A binder for this DUF2218 domain-containing protein from Halopseudomonas has to deal with a chemically mixed surface: a helical stretch rich in lysine, arginine and histidine, beside a strand bearing nonpolar side chains. Here the binder is a nanobody, numbered sequentially along its chain. All structures and changes in binding come from computer prediction, with nothing measured at the bench.

Target: MPQSNATVQTLHGSAYISRLCKHWSHRFDVTLTADEGRIDFGDSKHCVLQALPDGISMEIHAPDQESLESLERVVVDHLLRMAKHDKPSDAVWTRR

Starting nanobody: QVQLVESGGGLVQAGGSLRLSCAASGSISSINSFGWYRQAPGKERELVAAIDDDGDTDYADSVKGRFTISRDNAKNTVYLQMNSLKPEDTAVYYCNFIQFTLLGGRYVLTKYWGKGTPVTVSS

A model of the two together, with the target as the first chain:
């Protein structure tokens, strides 16, 4: 039920999404297409990342607000770790 | 099909070192990742370290600073250098290989496992 959305600006969205999915494939269930990655963290937590021409759209689901906020930090920290070509813009999360 | 051959396990005293190796052969995709897992008696299998085809690494907190994962892409071989070994590192260590294969517009993830190599760390 709790959901959070953010978009970051980058010209390398597909590359960063694929790197993130490969990074987490040993820890979590992941699916990957050319433009979309989904990571299932377990415990009713998951993230969907979609490549846009000028960014990455992120959607996060978690069972409660505390878990949602923790997952926001985890996803951004790892996305920034994957970003070797530029520095994506800051993420501003809109929670529901 | 992918086959994995592990080597390098054994008995070592606490504080010692071992180096594990795992070679992958067969139909290898360009999008892949190696992992080392371990399972102690009565415990669940846990991820120790992983390295993808781009060289990006991930480590379990319990081994950070002591273990180093690396790979040789020309040989499709992954290594785990285990230093400062402790009795709690005693486990069967398994090589894991994950690859993404394009099928019908989606990547299908396939996991392969080695047979395991025992590591015993005596106090």
């Amino acid at each position: 039920m709790p959901q959070s959305n953010a978009t970051v600006q980058t010209l390398h969205g597909s590359a960063y999404i694929s790197r993130l999915c490969k990074h987490w494939s040993h820890r979590f269930d992941v699916t990957l297409t050319a433009d979309e990655g989904r990571i299932d963290f377990g415990d009713s937590k998951h993230c969907v990342l979609q490549a846009l021409p000028d960014g990455i759209s992120m959607e996060i689901h978690a069972p409660d607000q505390e878990s949602l906020e923790s997952l926001e930090r985890v996803v951004v920290d790892h996305l920034l770790r994957m970003a070797k070509h530029d520095k994506p813009s800051d993420a501003v999360w809109t929670r529901r | 099909q992918v086959q994995l051959v592990e080597s390098g396990g054994g008995l070592v005293q606490a504080g010692g070192s071992l180096r594990l190796s795992c070679a992958a052969s067969g139909s290898i995709s360009s999008i892949n990742s190696f992992g080392w897992y371990r399972q102690a008696p009565g415990k669940e299998r846990e991820l120790v370290a992983a390295i993808d085809d781009d060289g990006d690494t991930d480590y379990a907190d319990s081994v950070k600073g002591r273990f180093t994962i690396s790979r040789d892409n020309a040989k499709n071989t992954v290594y785990l250098q285990m230093n400062s070994l402790k009795p709690e590192d005693t486990a069967v260590y398994y090589c894991n290989f994950i690859q993404f294969t394009l099928l019908g517009g989606r990547y299908v993830l396939t996991k392969y496992w080695g047979k395991g190599t025992p590591v015993t760390v005596s106090s």

Each round alters the best design so far, the incumbent, and is judged against it.

Round 1 tries Y107W in CDR3, where the tyrosine rests on target Leu32 and Thr33 and makes a main-chain hydrogen bond with Leu32. The variant is predicted to bind worse. No reliable pose emerges, perhaps because the indole fits this strand poorly.

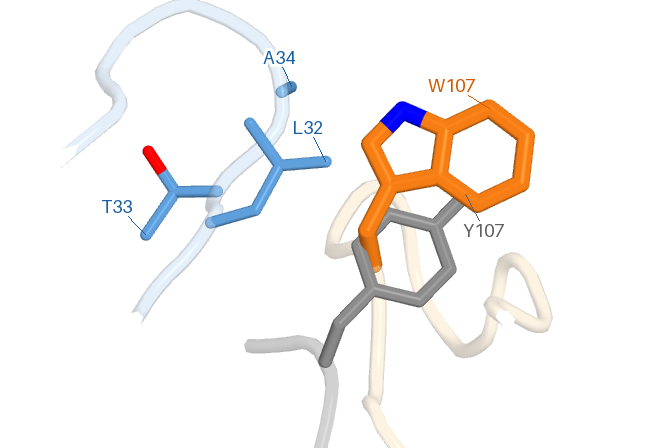
Y107W beside target Leu32, Thr33 and Ala34, with the old side chain gray, the new one orange and target residues blue. Each close-up shows one of several predicted models, with close polar atoms joined by dashes; the text counts only contacts that most of the models share.

Y107L replaces the same tyrosine with an aliphatic side chain. It ranks lower, again with an uncertain pose, so hydrophobicity alone seems insufficient here.

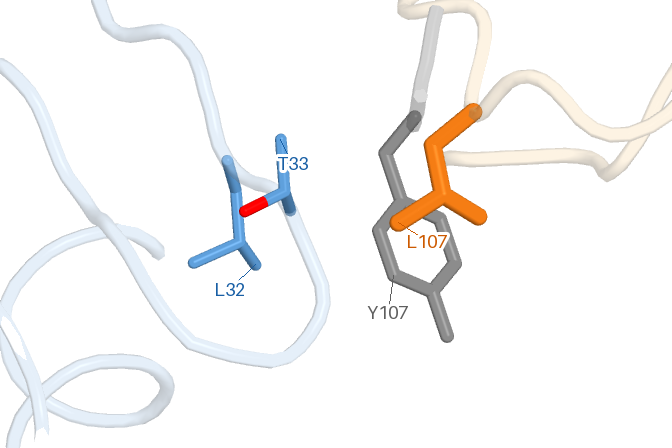
Y107L, laid onto the earlier pose, with target Leu32 and Thr33.

Round 3 is F34M/L109I. In CDR1, Phe34 hydrogen-bonds through its backbone to target His26, while Leu109 in CDR3 grazes target Ser25 and Val30. Computed binding goes up, and the pair becomes the incumbent. Met34 has no persistent contact, but Ile109 settles against Val30. Binder Asp56 gains a salt bridge to target Lys84, while Ile31 and Asp53 lose target Lys22. Better nonpolar packing may help, though the substitutions cannot be separated.

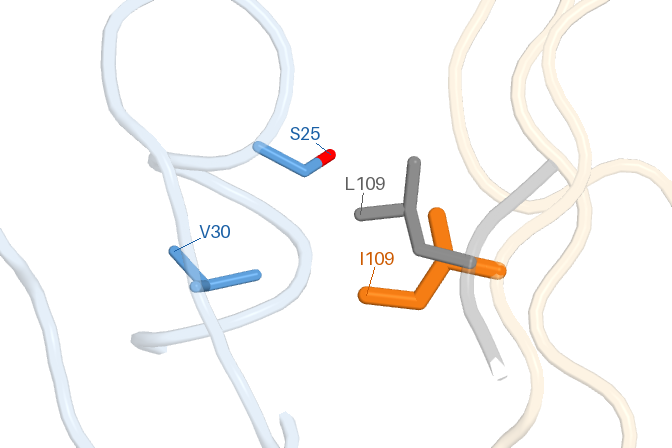
L109I with target Ser25 and Val30.

F100I changes a CDR3 ring lying across target Lys22, Ser25, Val30 and Leu32. The modelled interface deteriorates sharply, and no pose can be trusted. Isoleucine probably cannot span helix and strand as the ring does.

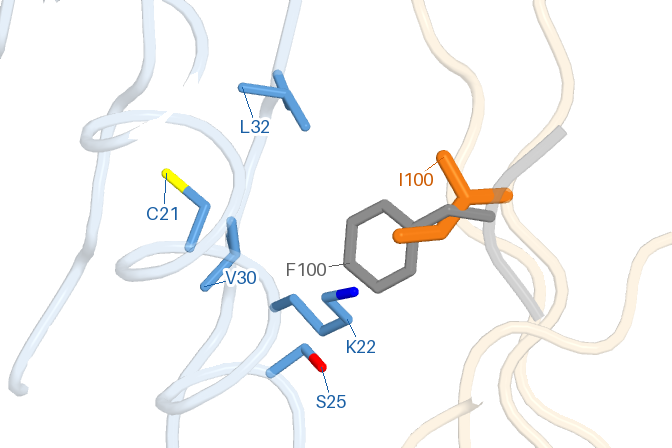
F100I among target Cys21, Lys22, Ser25, Val30 and Leu32.

D58N/F100L alters that ring together with CDR2's Asp58, which hydrogen-bonds to target His26 and pairs with Arg27. This ranks far lower and has no dependable pose. Losing the charge, the ring or both could be responsible.

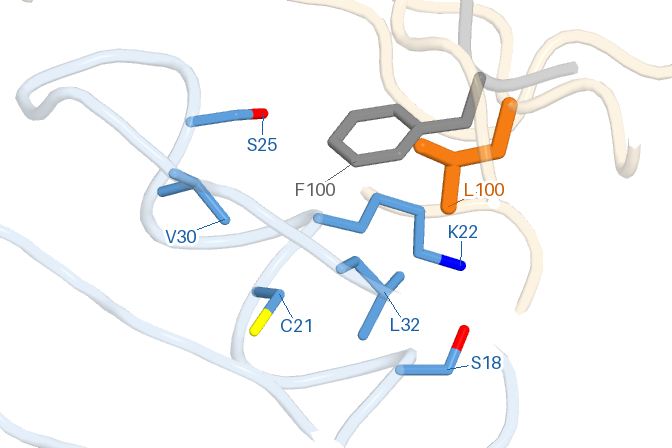
F100L with nearby target residues, including Lys22, Ser25, Val30 and Leu32.

G105L adds a side chain where CDR3 only brushes target Thr33 and Ala34. Computed binding is essentially unchanged, and the incumbent stays. Leucine remains just as peripheral, apparently finding little to grip.

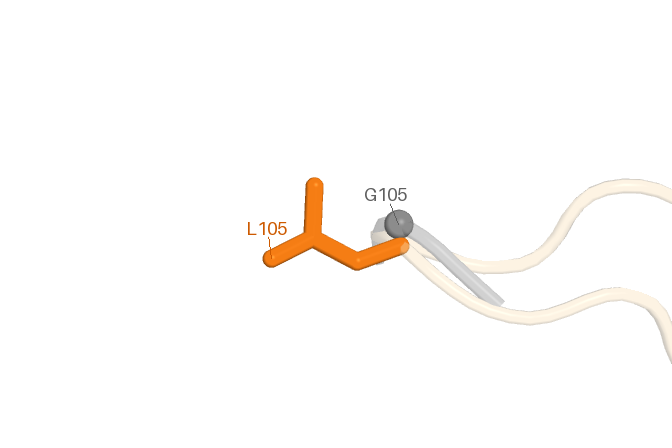
G105L, with no target residue close enough to draw.

Round 7, G105W/Y107M, changes that glycine and the tyrosine on target Leu32 and Thr33. The design is predicted to bind much worse, and its placement is uncertain. Tyrosine loss is a suspect, given the earlier rounds, but the tryptophan may contribute.

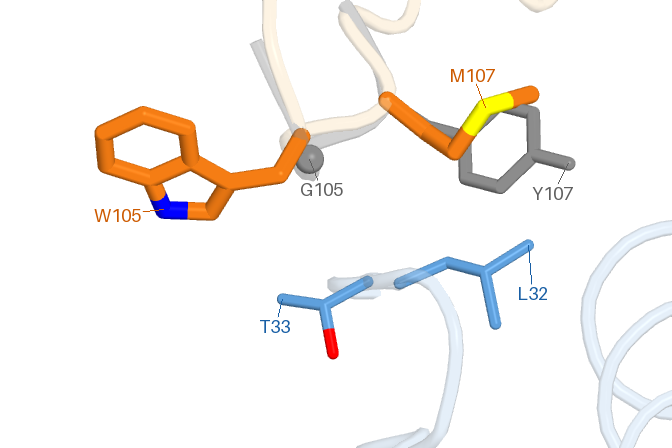
G105W/Y107M with target Leu32 and Thr33.

I31F replaces a CDR1 isoleucine that now has no stable contact. The modelled interface improves, giving a new incumbent. Phe31 reaches target Ser18, Lys22 and Leu32; binder Asp52 gains a salt bridge to Lys22, while the one to target Lys84 disappears. The longer, flat side chain plausibly covers the lysine's hydrocarbon stem.

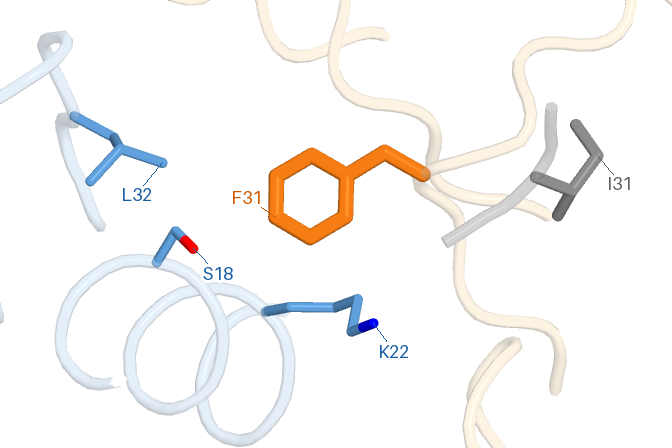
I31F with target Ser18, Lys22 and Leu32, the old binder laid onto the new pose.

Round 9 combines D53N/V108I. Asp53 in CDR2 forms a salt bridge with target Lys22, and Val108 in CDR3 has no lasting contact. The variant ranks about level and is not kept. Asn53 hydrogen-bonds to Lys22, and Ile108 stays uninvolved. Neighbouring binder Asp52 and Asp54 may supply enough charge.

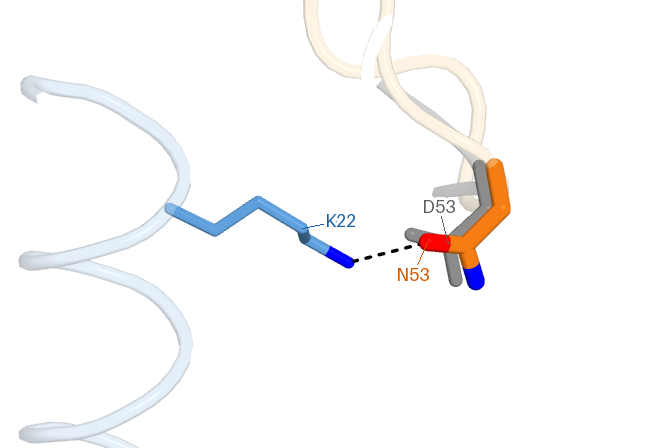
D53N with target Lys22.

S33D changes a CDR1 serine that sits against target His26 and hydrogen-bonds to it. Computed binding drops steeply. The aspartate hardly reaches Lys22 or His26, and binder Asp56 and Asp58 lose their polar bonds to target His23 and Arg27, respectively. Even beside a basic helix, this spot seems to need something small and neutral.

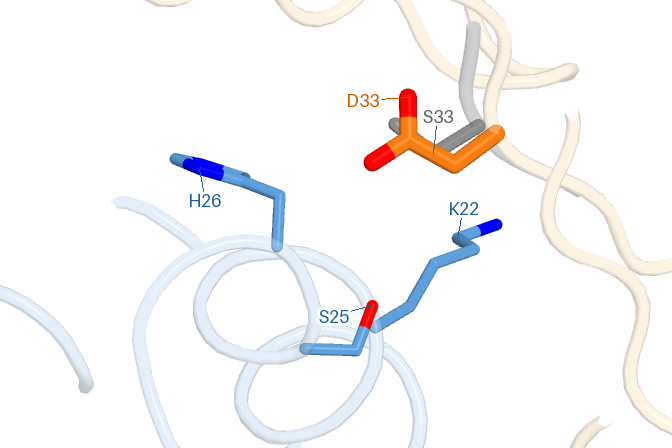
S33D with target Lys22, Ser25 and His26.

In D58Q/Y107M, the outgoing aspartate touches target His23 and pairs with Arg27, and the tyrosine covers target Leu32 and Thr33. The pair ranks far lower. Gln58 hydrogen-bonds to Arg27 and the His23 backbone but offers no charge. Met107 keeps the main-chain bond and packing with Leu32, yet loses Thr33. Either loss could matter.

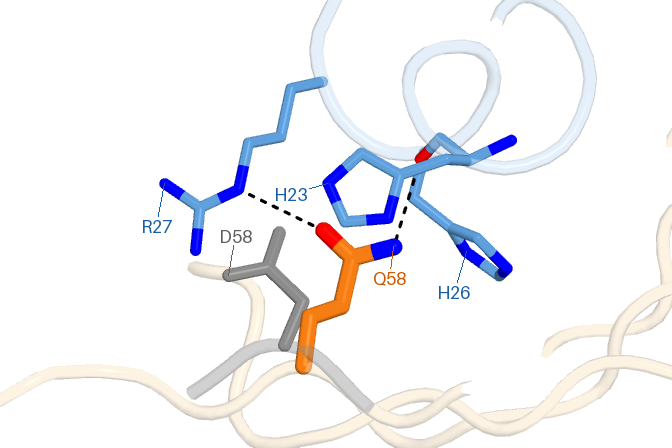
D58Q with target His23, His26 and Arg27.

Round 12 brings D52T/T101V. Asp52 in CDR2 leans on target Lys22 and forms a salt bridge with it, while Thr101 in CDR3 has no regular partner. This design is predicted to bind better and takes over as incumbent. Thr52 still contacts the lysine, binder Asp53 now also packs against it, and Val101 stays off the target. Thinning a crowded acidic cluster may help, but so might the valine.

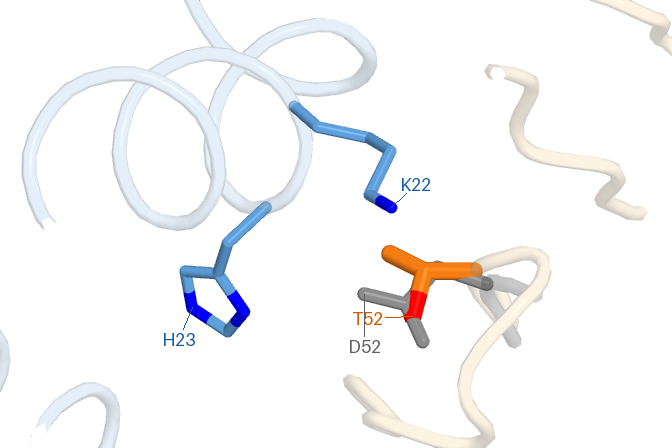
D52T with target Lys22 and His23.

D53N returns alone, removing that packed, charge-paired aspartate from target Lys22. Computed binding goes down sharply. Asn53 holds no consistent contact, and binder Phe31 loses target Ser18, Lys22 and Leu32. The contrast with round 9 suggests that this charge is dispensable only while binder Asp52 is present.

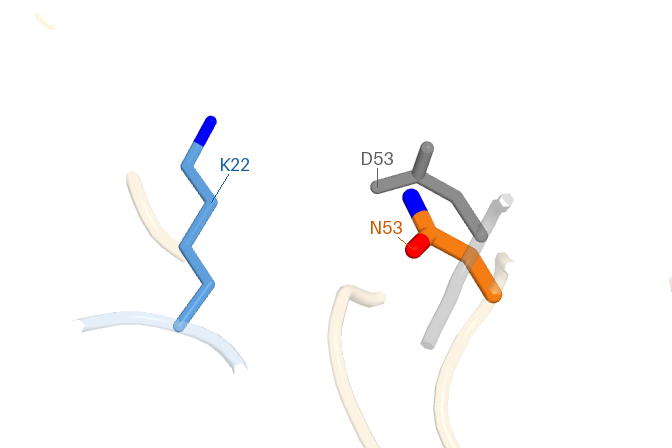
D53N beside target Lys22.

D53I/Y107R replaces the same aspartate and the tyrosine on the target strand. The modelled interface deteriorates badly. Ile53 scarcely meets target Lys22, Arg107 retains target Leu32 but not Thr33, and binder Phe31 again disengages. Losing an acid and adding a base probably suits this positive site poorly, though their shares are unknown.

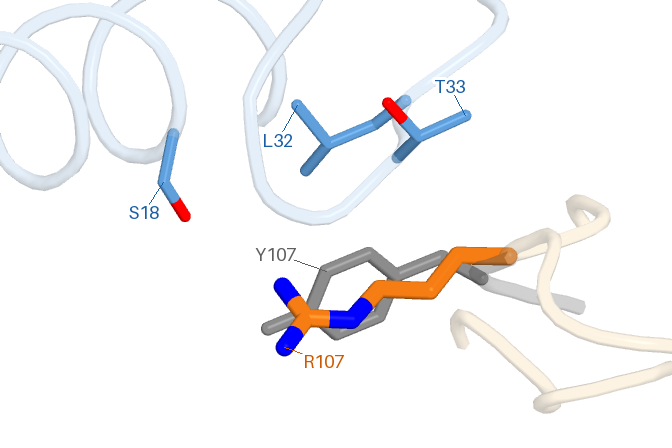
Y107R with target Ser18, Leu32 and Thr33.

Round 15 isolates V108I, at a valine with no sustained target contact. Computed binding holds steady, and the incumbent remains. Isoleucine also fails to engage, so its extra carbon apparently adds nothing.

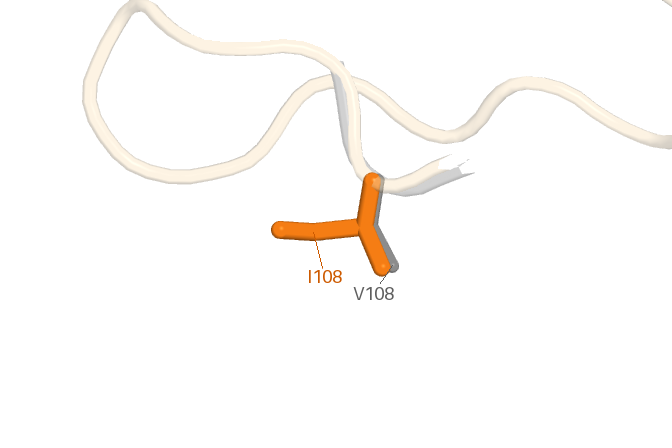
V108I, with no target residue within drawing range.

D53E/F100Y lengthens the acid on target Lys22 and adds a hydroxyl to the ring over target Lys22, Ser25, Val30 and Leu32. It is predicted to bind far worse. Glu53 keeps the salt bridge without the packing, while Tyr100 hydrogen-bonds to Ser25 but leaves Val30 and Leu32. A polar tip may be unwelcome on that nonpolar patch, although the glutamate could share the blame.

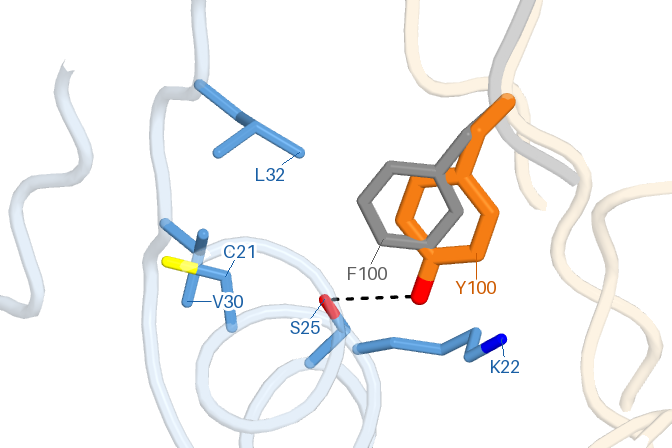
F100Y among target Cys21, Lys22, Ser25, Val30 and Leu32.

Q99N shortens a CDR3 glutamine that has no stable hold on the target. The variant ranks higher and becomes the incumbent. Asn99 makes no steady contact either, and binder Phe100 even loses target Val30, so the contacts do not explain the gain.

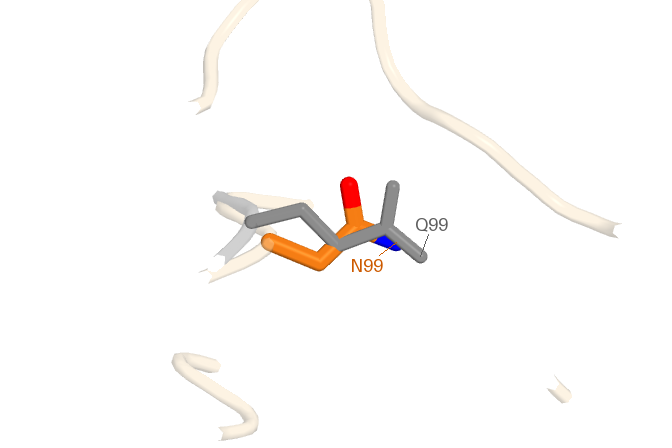
Q99N, with no target residue near enough to show.

F31I restores the original isoleucine in place of the ring on target Ser18 and Lys22. Computed binding falls a long way. Ile31 finds no lasting contact, and binder Thr52, Asp53 and Asp54 all lose Lys22. Together with round 8, this suggests the ring helps hold the lysine against CDR2.

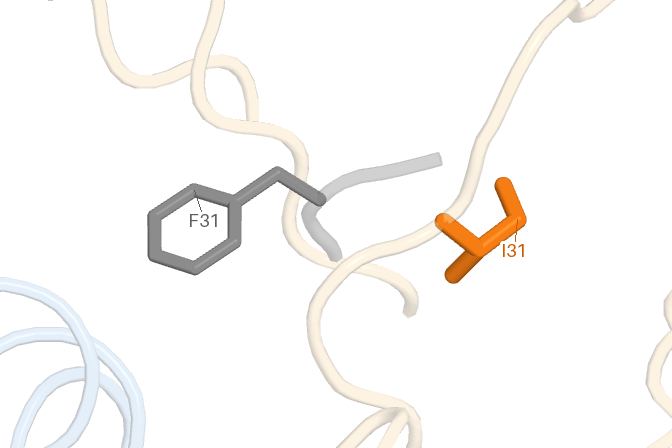
F31I, the old binder laid onto the new pose, with no target residue close enough to draw.

The best design overall comes from round 17 and carries I31F/F34M/D52T/Q99N/T101V/L109I. It is predicted to bind far better than the start, with a confidently modelled interface.

Final nanobody: QVQLVESGGGLVQAGGSLRLSCAASGSISSFNSMGWYRQAPGKERELVAAITDDGDTDYADSVKGRFTISRDNAKNTVYLQMNSLKPEDTAVYYCNFINFVLLGGRYVITKYWGKGTPVTVSS

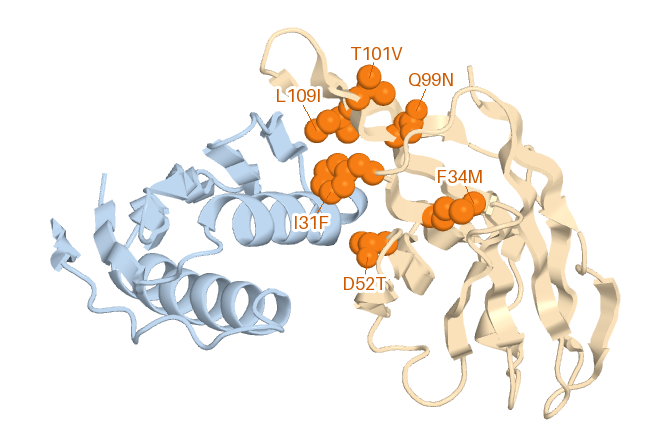
The final complex, target pale blue and binder pale orange, with side chains that differ from the start as orange spheres.

The predictions favor a binder that treats target Lys22 as both a charge and a greasy surface, with Phe31, Phe100 and Thr52 packed against it and Asp53 and Asp54 pairing with its amine. Binder Asp54 also reaches target Arg19, and Asp58 pairs with target Arg27, though neither acid was varied alone. Target His26 is best met by the small, neutral Ser33, in a pocket that includes the untested binder Tyr37, Leu47, Ala50, Asn96 and Ile98. Along the strand, the models prefer Tyr107 over target Leu32 and Thr33, with Ile109 against target Val30.

They argue against aliphatic replacements at binder positions 31 and 100, tryptophan or leucine at 107, aspartate at 33, and neutralizing 53 once the acid at 52 is gone. Modest added bulk at 105 or 108 brings no predicted benefit.